The binder covers a patch of strands and loops, edged by helix, on a DUF5648 domain-containing protein from Agaricomycetes. The surface mixes aromatic and aliphatic side chains with threonines, acidic groups and exposed backbone. Every structure here is a prediction, and every binding outcome is deduced from those structures rather than measured.

Target sequence: MKFFIALIAALFSLSQAAASPVEAHDALEVRAAACGDPNAAVPLLRAYTARGTDHFYTTSATEMESAIAHSDNGPYVSEGNAALVFTTQVDSTAPLYRLDNPNTIDHFYTTSASERDMAVENDGYNYEEIAAYVYPSQICGSVPFLRAWSVPMTDHFYTTSATEMAAAVADDSYVQENNAGYVLPA

Starting binder: MEKFNEENPSPPYLMKAFEKFIEKYPEYLELYEKYLKGDPNDIKLKIFAAYEIFKKEGITLEEFVEE

Structure prediction before any mutation:
């Protein structure tokens, strides 16, 4: 229990502000993982175009509607919610970057700034935006956002479903890669 | 920058290996061009074609990539 941290709080309260760290009760709340409010998480929507062989993810219903109605990649068809994620950064989350290769028709998502930069430098991707904020490890009730890549389809595919991932790998030319962070299950 | 992974090759390394493969085995050029009919500049078709030819022939990409 953090009551013993009162020993440290003597130093803290000498600074005045408050003592016992922000008061012992606040210290206990601060020691909990700084998780986003799960009720503030929103769906990360998924769609797929068979003509372009591309999976596309966004939290924006407007952007999804536009992809379904107007994309040059062919008609995207909604595949529902892939995950629950945050649209603003909470302290424990990291950005999920979205990139686009218009020549291979692929949307690529990663929490790794180095992977983002290498994709821009070497693989023909354009960095677009932060698509969401997700957890960098399995904390706060999150689960892996599983990632796979298909060379012949030039497509990155993401799911929280181990069953769906296994089928993609077994049946559809995907090879599983590192997770794209950790997300709340939809 | 990673070494070439035959199960998950990056498109630039796949296409570099395929160019050297065609240089050594030009008889595959006709098959490759059949994959590309309609759009010889479509990079997505080029990647698909190279992957399928290597897979069908059972060819190890490492034989054709520079070290």
């Amino acid at each position: 229990m953090k009551f013993f941290i009162a020993l440290i709080a003597a130093l803290f309260s000498l600074s005045q502000a408050a003592a016992s760290p922000v008061e012992a009760h606040d210290a206990l709340e601060v020691r909990a993982a700084a998780c986003g409010d799960p009720n503030a998480a929103v769906p990360l929507l998924r769609a797929y175009t068979a003509r372009g062989t591309d999976h596309f993810y966004t939290t924006s219903a407007t952007e999804m509607e536009s992809a379904i109605a107007h994309s040059d990649n062919g008609p995207y068809v909604s595949e529902g919610n892939a995950a629950l994620v945050f649209t603003t950064q909470v302290d424990s989350t990291a950005p999920l970057y979205r990139l686009d290769n218009p020549n291979t028709i692929d949307h690529f998502y990663t929490t790794s700034a180095s992977e983002r930069d290498m994709a821009v430098e070497n693989d023909g991707y354009n960095y677009e935006e932060i698509a969401a904020y997700v957890y960098p490890s399995q904390i706060c009730g999150s689960v892996p956002f599983l990632r796979a890549w298909s060379v012949p389809m030039t497509d990155h595919f993401y799911t929280t479903s181990a069953t769906e991932m296994a089928a993609a790998v077994a049946d559809d030319s995907y090879v599983q890669e590192n997770n794209a962070g950790y997300v709340l299950p939809a | 920058m990673e070494k070439f992974n035959e199960e998950n090759p990056s498109p630039p390394y796949l296409m570099k290996a395929f160019e050297k493969f065609i240089e050594k085995y030009p008889e595959y050029l006709e098959l490759y061009e059949k994959y590309l009919k309609g759009d010889p500049n479509d990079i997505k078709l080029k990647i698909f074609a190279a992957y399928e030819i290597f897979k069908k022939e059972g060819i190890t990409l490492e034989e054709f990539v520079e070290e």

The binder starts with its N-terminal region against the target's Trp149 and Val151, and its third helix against the loops around Thr104 and Pro152. Each candidate is built on the working design, the best so far, and compared with it.

The first candidate has alanine in place of Pro11, which rests on the target's Trp149, and glycine in place of Ile43, which rests on its Asn103. It is predicted to bind worse, with no reliable placement on the target. Both mutations remove packing surface, but their effects cannot be separated.

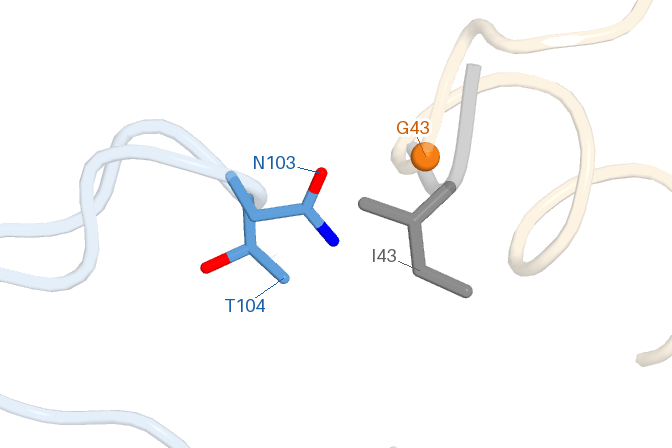
Glycine in place of Ile43 near the target's Asn103 and Thr104, with old side chains gray, new ones orange and target residues blue. These views use one predicted model apiece and draw its polar contacts as dashes; the text goes by what most predictions agree on, which may be fewer bonds.

Alanine in place of Pro11 returns with glutamate in place of Pro12, which grazes the target's Asn122 and Asp123, and lysine in place of Phe48, which lies on its Pro152. Predicted affinity rises sharply, and this becomes the working design. All three new residues touch the target only lightly, but the binder's Lys3 now meets the target's Phe108 and hydrogen-bonds to its His156. Losing two prolines may let the N-terminal loop settle differently, though no single mutation can take the credit.

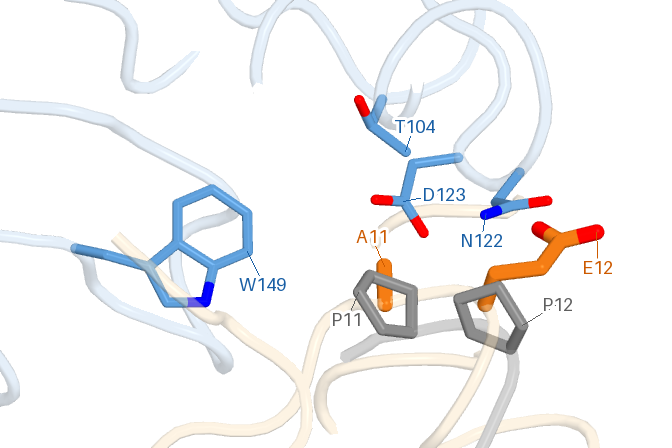
Alanine in place of Pro11 and glutamate in place of Pro12, with the target's Thr104, Asn122, Asp123 and Trp149.

Next come glutamate in place of that Lys3 and glutamate in place of Tyr51, whose ring covers the target's Val151 and Pro152. The modelled interaction gets much weaker, and the binder finds no dependable position. Carboxylates probably suit neither the nonpolar patch under the tyrosine nor the acid-flanked site around the lysine.

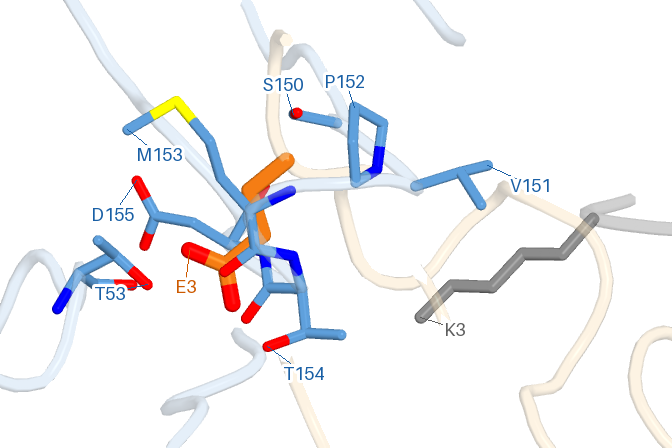
Glutamate in place of Lys3, overlaid on the earlier pose, with the target's Thr53 and Ser150 through Asp155.

The binder's Pro9 sits on the target's Val151 and makes a backbone hydrogen bond to its Trp149. Arginine in place of Pro9, with methionine in place of the lightly engaged Glu12, is predicted to diminish binding. Arg9 keeps that bond and forms a salt bridge with the target's Glu177, while Met12 hardly engages. However, the binder shifts and its Lys3 leaves Phe108 and His156, which may cost more than the bridge repays.

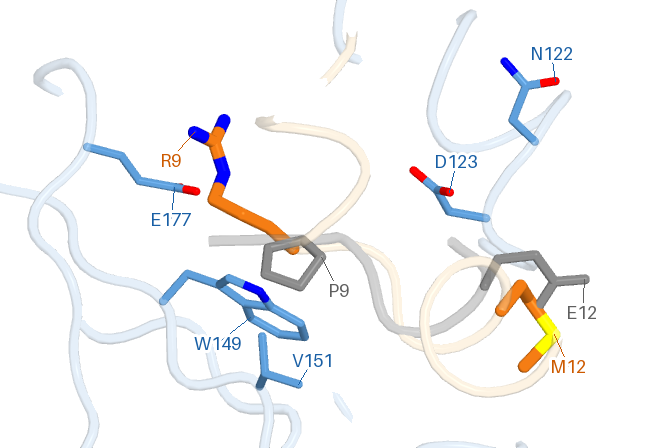
Arginine in place of Pro9 and methionine in place of Glu12, with the target's Asn122, Asp123, Trp149, Val151 and Glu177.

The binder's Lys44 lies along the target's Thr104 and Ile105, hydrogen-bonding to Thr53, Thr154 and the backbone of Gly52, Thr104 and Met153. With arginine in place of Lys44 and arginine in place of Lys3, the Phe108 and His156 partner, predicted affinity is about level, and the working design stays. Arg3 retains Phe108 and the His156 bond and reaches the target's Glu115. Arg44 keeps the packing but now bonds to the backbone of the target's Arg51 and Gly52. Long cations seem tolerable at both sites, although a gain could be masking a loss.

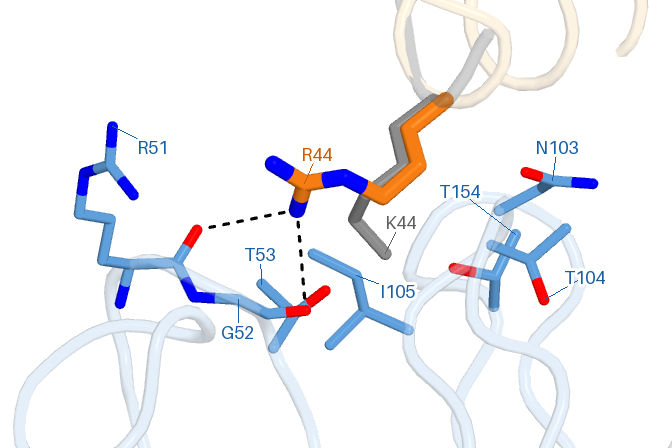
Arginine in place of Lys44, with the target's Arg51, Gly52, Thr53, Asn103, Thr104, Ile105 and Thr154.

Another candidate pairs arginine in place of Lys44 with arginine in place of Ser10, which hydrogen-bonds to the target's Asp123. Predicted affinity falls steeply, and no trustworthy complex emerges. Since Arg44 was just tolerated, albeit with a different partner, suspicion falls on Arg10, which may be too bulky for the serine's spot.

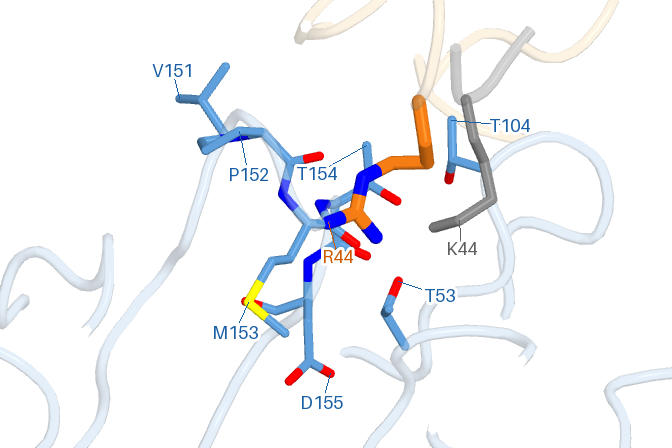
Arginine in place of Lys44, overlaid on the earlier pose, with the target's Thr53, Thr104 and Val151 through Asp155.

Now take glycine in place of Lys3, glycine in place of Lys44 and leucine in place of Ile43, at the sites facing the target's His156, Thr154 and Asn103, respectively. This candidate is predicted to bind far worse and has no credible docked position. Deleting both lysine side chains, with their packing and hydrogen bonds, is a likelier cause than the conservative leucine.

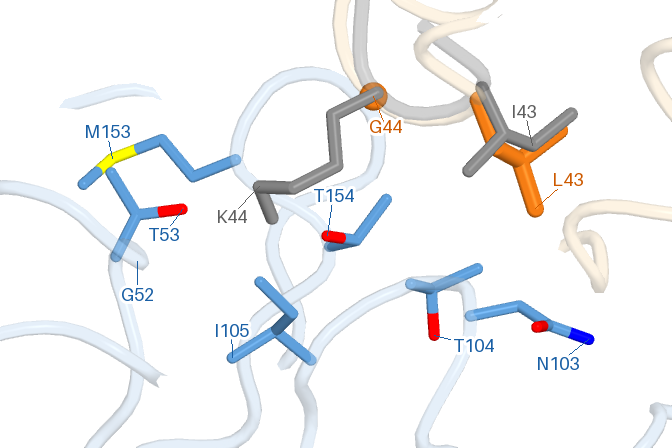
Glycine in place of Lys44 and leucine in place of Ile43, overlaid on the earlier pose, with target residues including Thr53, Asn103 and Thr154.

The binder's Met1 just brushes the target's Glu115. Glutamate in place of Met1 comes with methionine in place of Lys3, on the target's Phe108 and His156, and aspartate in place of Tyr51, on its Val151 and Pro152. The modelled interaction gets weaker. Glu1 stays peripheral, Met3 lies on Phe108 and Glu115 without the His156 bond, and Asp51 keeps only Val151. Lost hydrogen bonding and nonpolar cover plausibly outweigh a new bond from the binder's Lys44 to the target's Ile105 backbone.

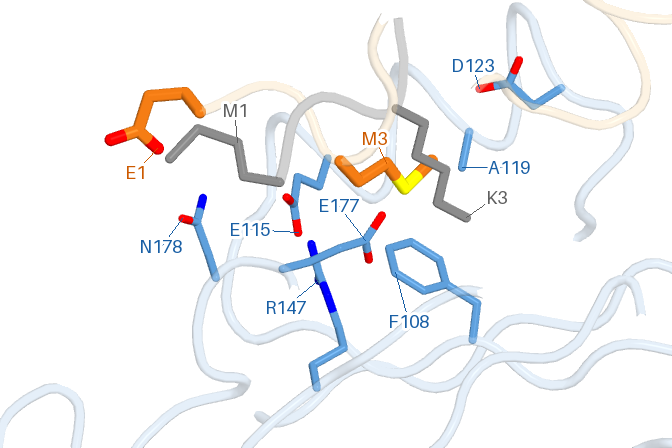
Methionine in place of Lys3 and glutamate in place of Met1, with target residues including Phe108, Glu115, Arg147 and Glu177.

Phenylalanine in place of the marginal Met1 is combined with tyrosine in place of Ile47, which nestles against the target's Val151 and Thr154. Predicted affinity falls. Phe1 finds no lasting partner, and Tyr47 trades Val151 for the target's Thr104. The binder moves, gaining contacts along its third helix but losing those of Lys3, so the larger ring may be levering it aside.

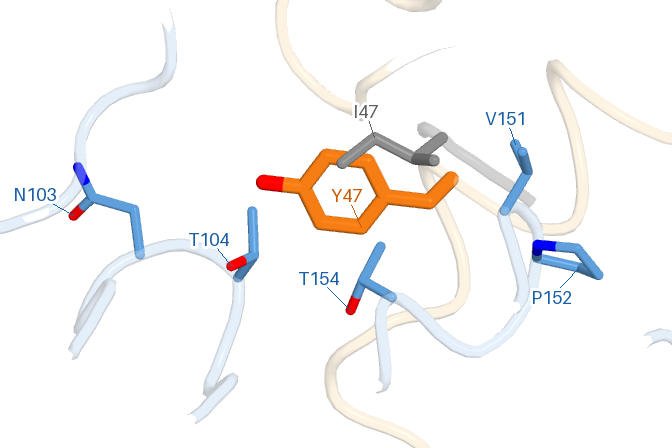
Tyrosine in place of Ile47, with the target's Asn103, Thr104, Val151, Pro152 and Thr154.

Tryptophan in place of Pro9, beside the target's Trp149 and Val151, accompanies histidine in place of Lys44, which bonds to its Thr53 and Thr154. The pair is predicted to diminish binding greatly, leaving the binder's position uncertain. Histidine is shorter and mostly neutral, so it probably cannot reach and satisfy the same oxygens, and tryptophan may crowd the loop.

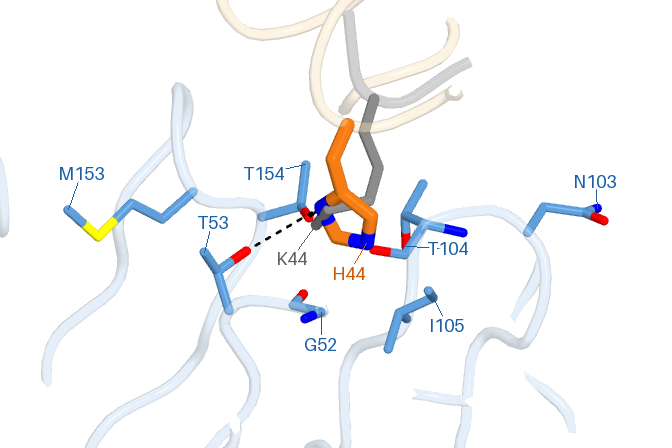
Histidine in place of Lys44, with target residues including Gly52, Thr53, Thr104, Met153 and Thr154.

Neither Glu19 in the binder's first helix nor Leu45 in its third has a persistent target contact. Lysine in place of Glu19 and alanine in place of Leu45 are predicted to boost binding, and both join the working design. The new residues also stay clear of the target, so contacts do not explain the gain.

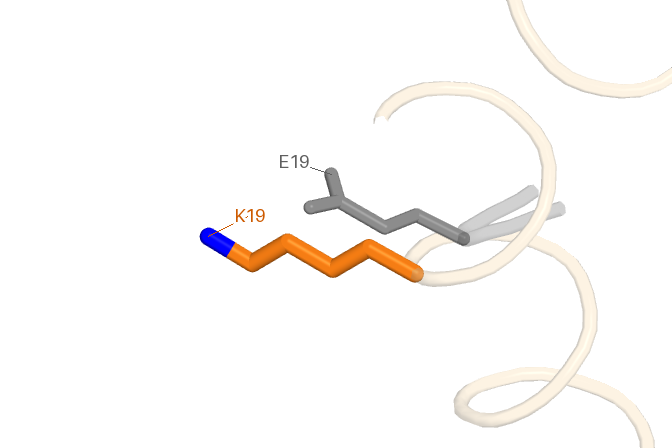
Lysine in place of Glu19, with no target residue near enough to draw.

Then come glycine in place of Ile43, by now only skimming the target's Asn103, and valine in place of Ile47, which leans on its Thr154. The modelled interaction gets stronger, and both mutations are kept. The contacts are essentially unchanged, though smaller side chains might let the helix seat more comfortably. Both mutations of the first candidate are now in the working design, which shows how much context matters.

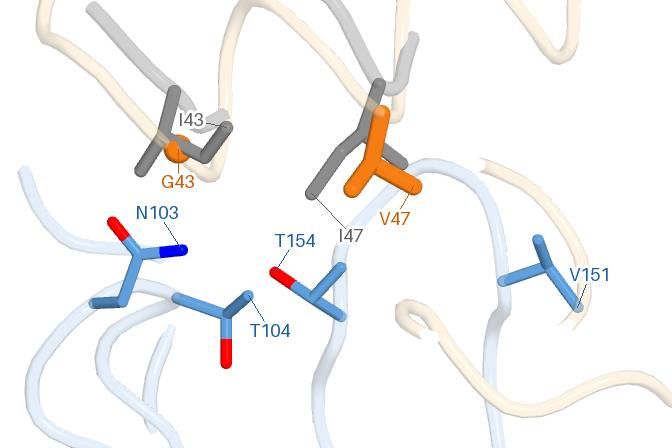
Valine in place of Ile47 and glycine in place of Ile43, with the target's Asn103, Thr104, Val151 and Thr154.

The binder's Asn8 hydrogen-bonds to the target's Glu177, while its Glu2 and Leu14 graze the target's Met118 and Val151, respectively. With glutamine in place of Glu2, aspartate in place of Asn8 and lysine in place of Leu14, predicted affinity falls a long way and no convincing complex forms. Aspartate would turn a hydrogen bond into repulsion between acids, but the other mutations may contribute.

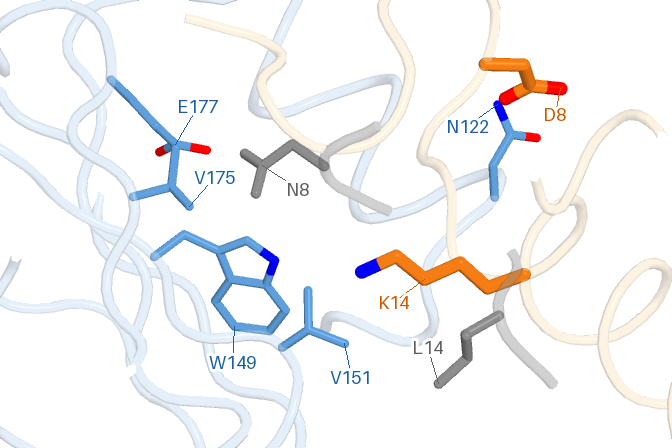
Lysine in place of Leu14 and aspartate in place of Asn8, overlaid on the earlier pose, with target residues including Trp149, Val151 and Glu177.

Serine in place of Thr60 and lysine in place of Glu66 alter two binder loop residues with no regular target partner. This candidate is predicted to bind worse. Neither replacement engages the target, so the interface offers no explanation.

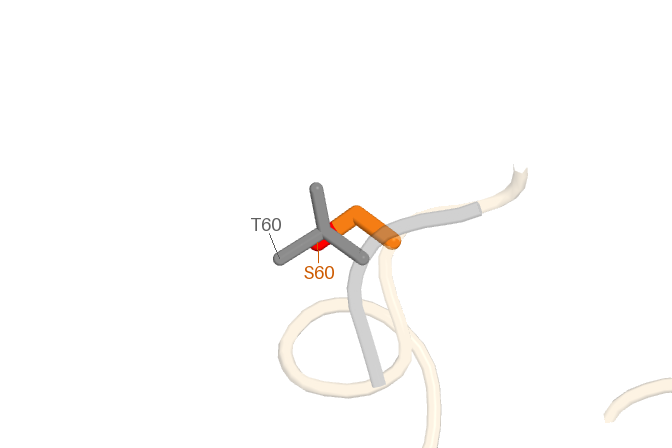
Serine in place of Thr60, with no target residue within drawing range.

Lysine in place of Glu33 and lysine in place of Glu62 change the binder's second and fourth helices, also off the interface. The modelled interaction gets far weaker, again without new contacts to account for it. A similar reversal at position 19 was part of a gain, so net charge gives no simple rule.

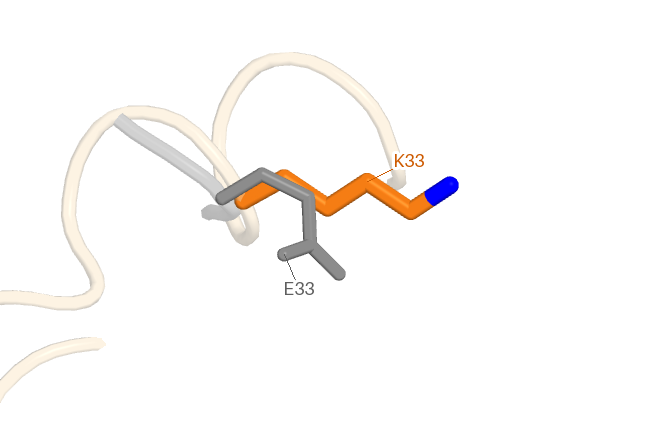
Lysine in place of Glu33, with no target residue close by.

Glutamine in place of Glu2, at the edge of the target's Met118, is tried with glutamine in place of Glu12, now resting on its Asp123. Predicted affinity falls heavily. Gln12 adds a hydrogen bond to the target's Asn122 backbone, but Gln2 drifts off and the binder's Lys3 leaves the target's Phe108, Glu115 and Arg147. Displacement of the N-terminus may be the cost.

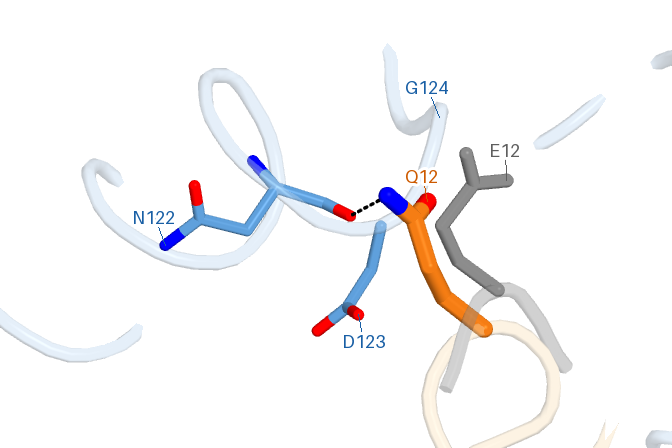
Glutamine in place of Glu12, with the target's Asn122, Asp123 and Gly124.

Asparagine in place of Asp39 and lysine in place of Glu62 involve binder residues with no sustained target contact. The candidate is predicted to bind much worse, and both sites remain off the interface. Lys62 has now featured in two large losses, perhaps through the binder's own fold, but it is never tested alone.

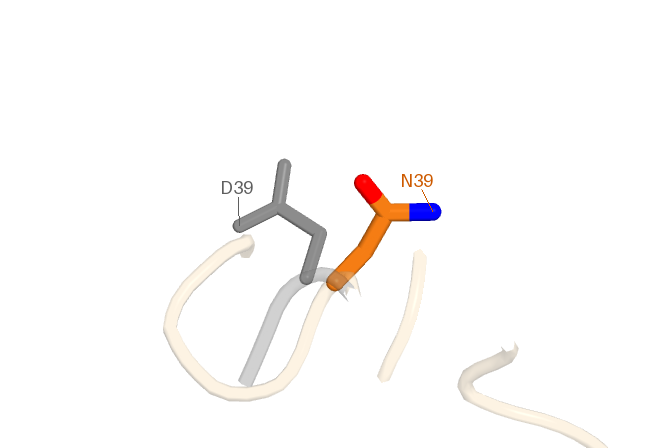
Asparagine in place of Asp39, with no target residue nearby.

The best design overall is therefore the candidate that introduced Val47, carrying Ala11, Glu12, Lys19, Gly43, Ala45, Val47 and Lys48. Its modelled interface is confident, and it is predicted to bind far better than the start.

Final binder: MEKFNEENPSAEYLMKAFKKFIEKYPEYLELYEKYLKGDPNDGKAKVKAAYEIFKKEGITLEEFVEE

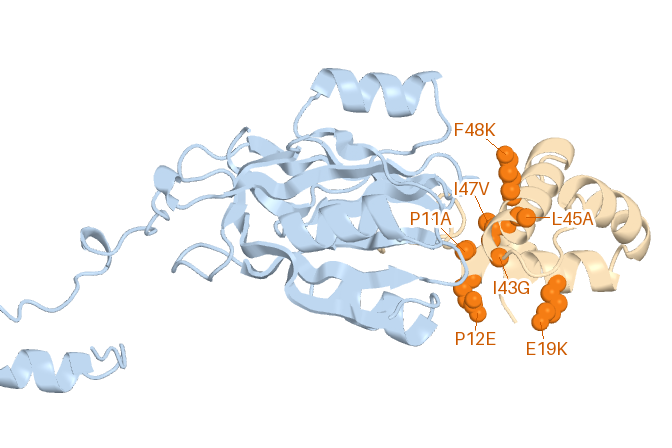
The whole final complex, with the target pale blue, the binder pale orange and side chains that differ from the start as orange spheres.

The predictions favor a binder with two long, positive side chains. Lys44 feeds the backbone and hydroxyl oxygens around the target's Thr53, Thr104 and Thr154. Lys3 lies on the target's Phe108, bonds to His156 and pairs with Glu177, despite the nearby Arg147. Arginine is tolerated when placed at both together.

Around them, the models favor Phe4 against the target's Trp149, a neutral donor at position 8 for Glu177, proline at 9 on Val151, and a small hydroxyl at 10 for Asp123. The third helix does best with little bulk at 43, a compact branched residue at 47 on Thr154, and an aromatic ring at 51 over Val151 and Pro152.

They disfavor acids at binder positions 3, 8 and 51, bulky residues at 9, 10 and 47, shortening Lys44, and new contacts that come at the expense of Lys3. Removing the binder's acids at 2 and 62 also looks risky. All these preferences are inferred from mutations made in combination.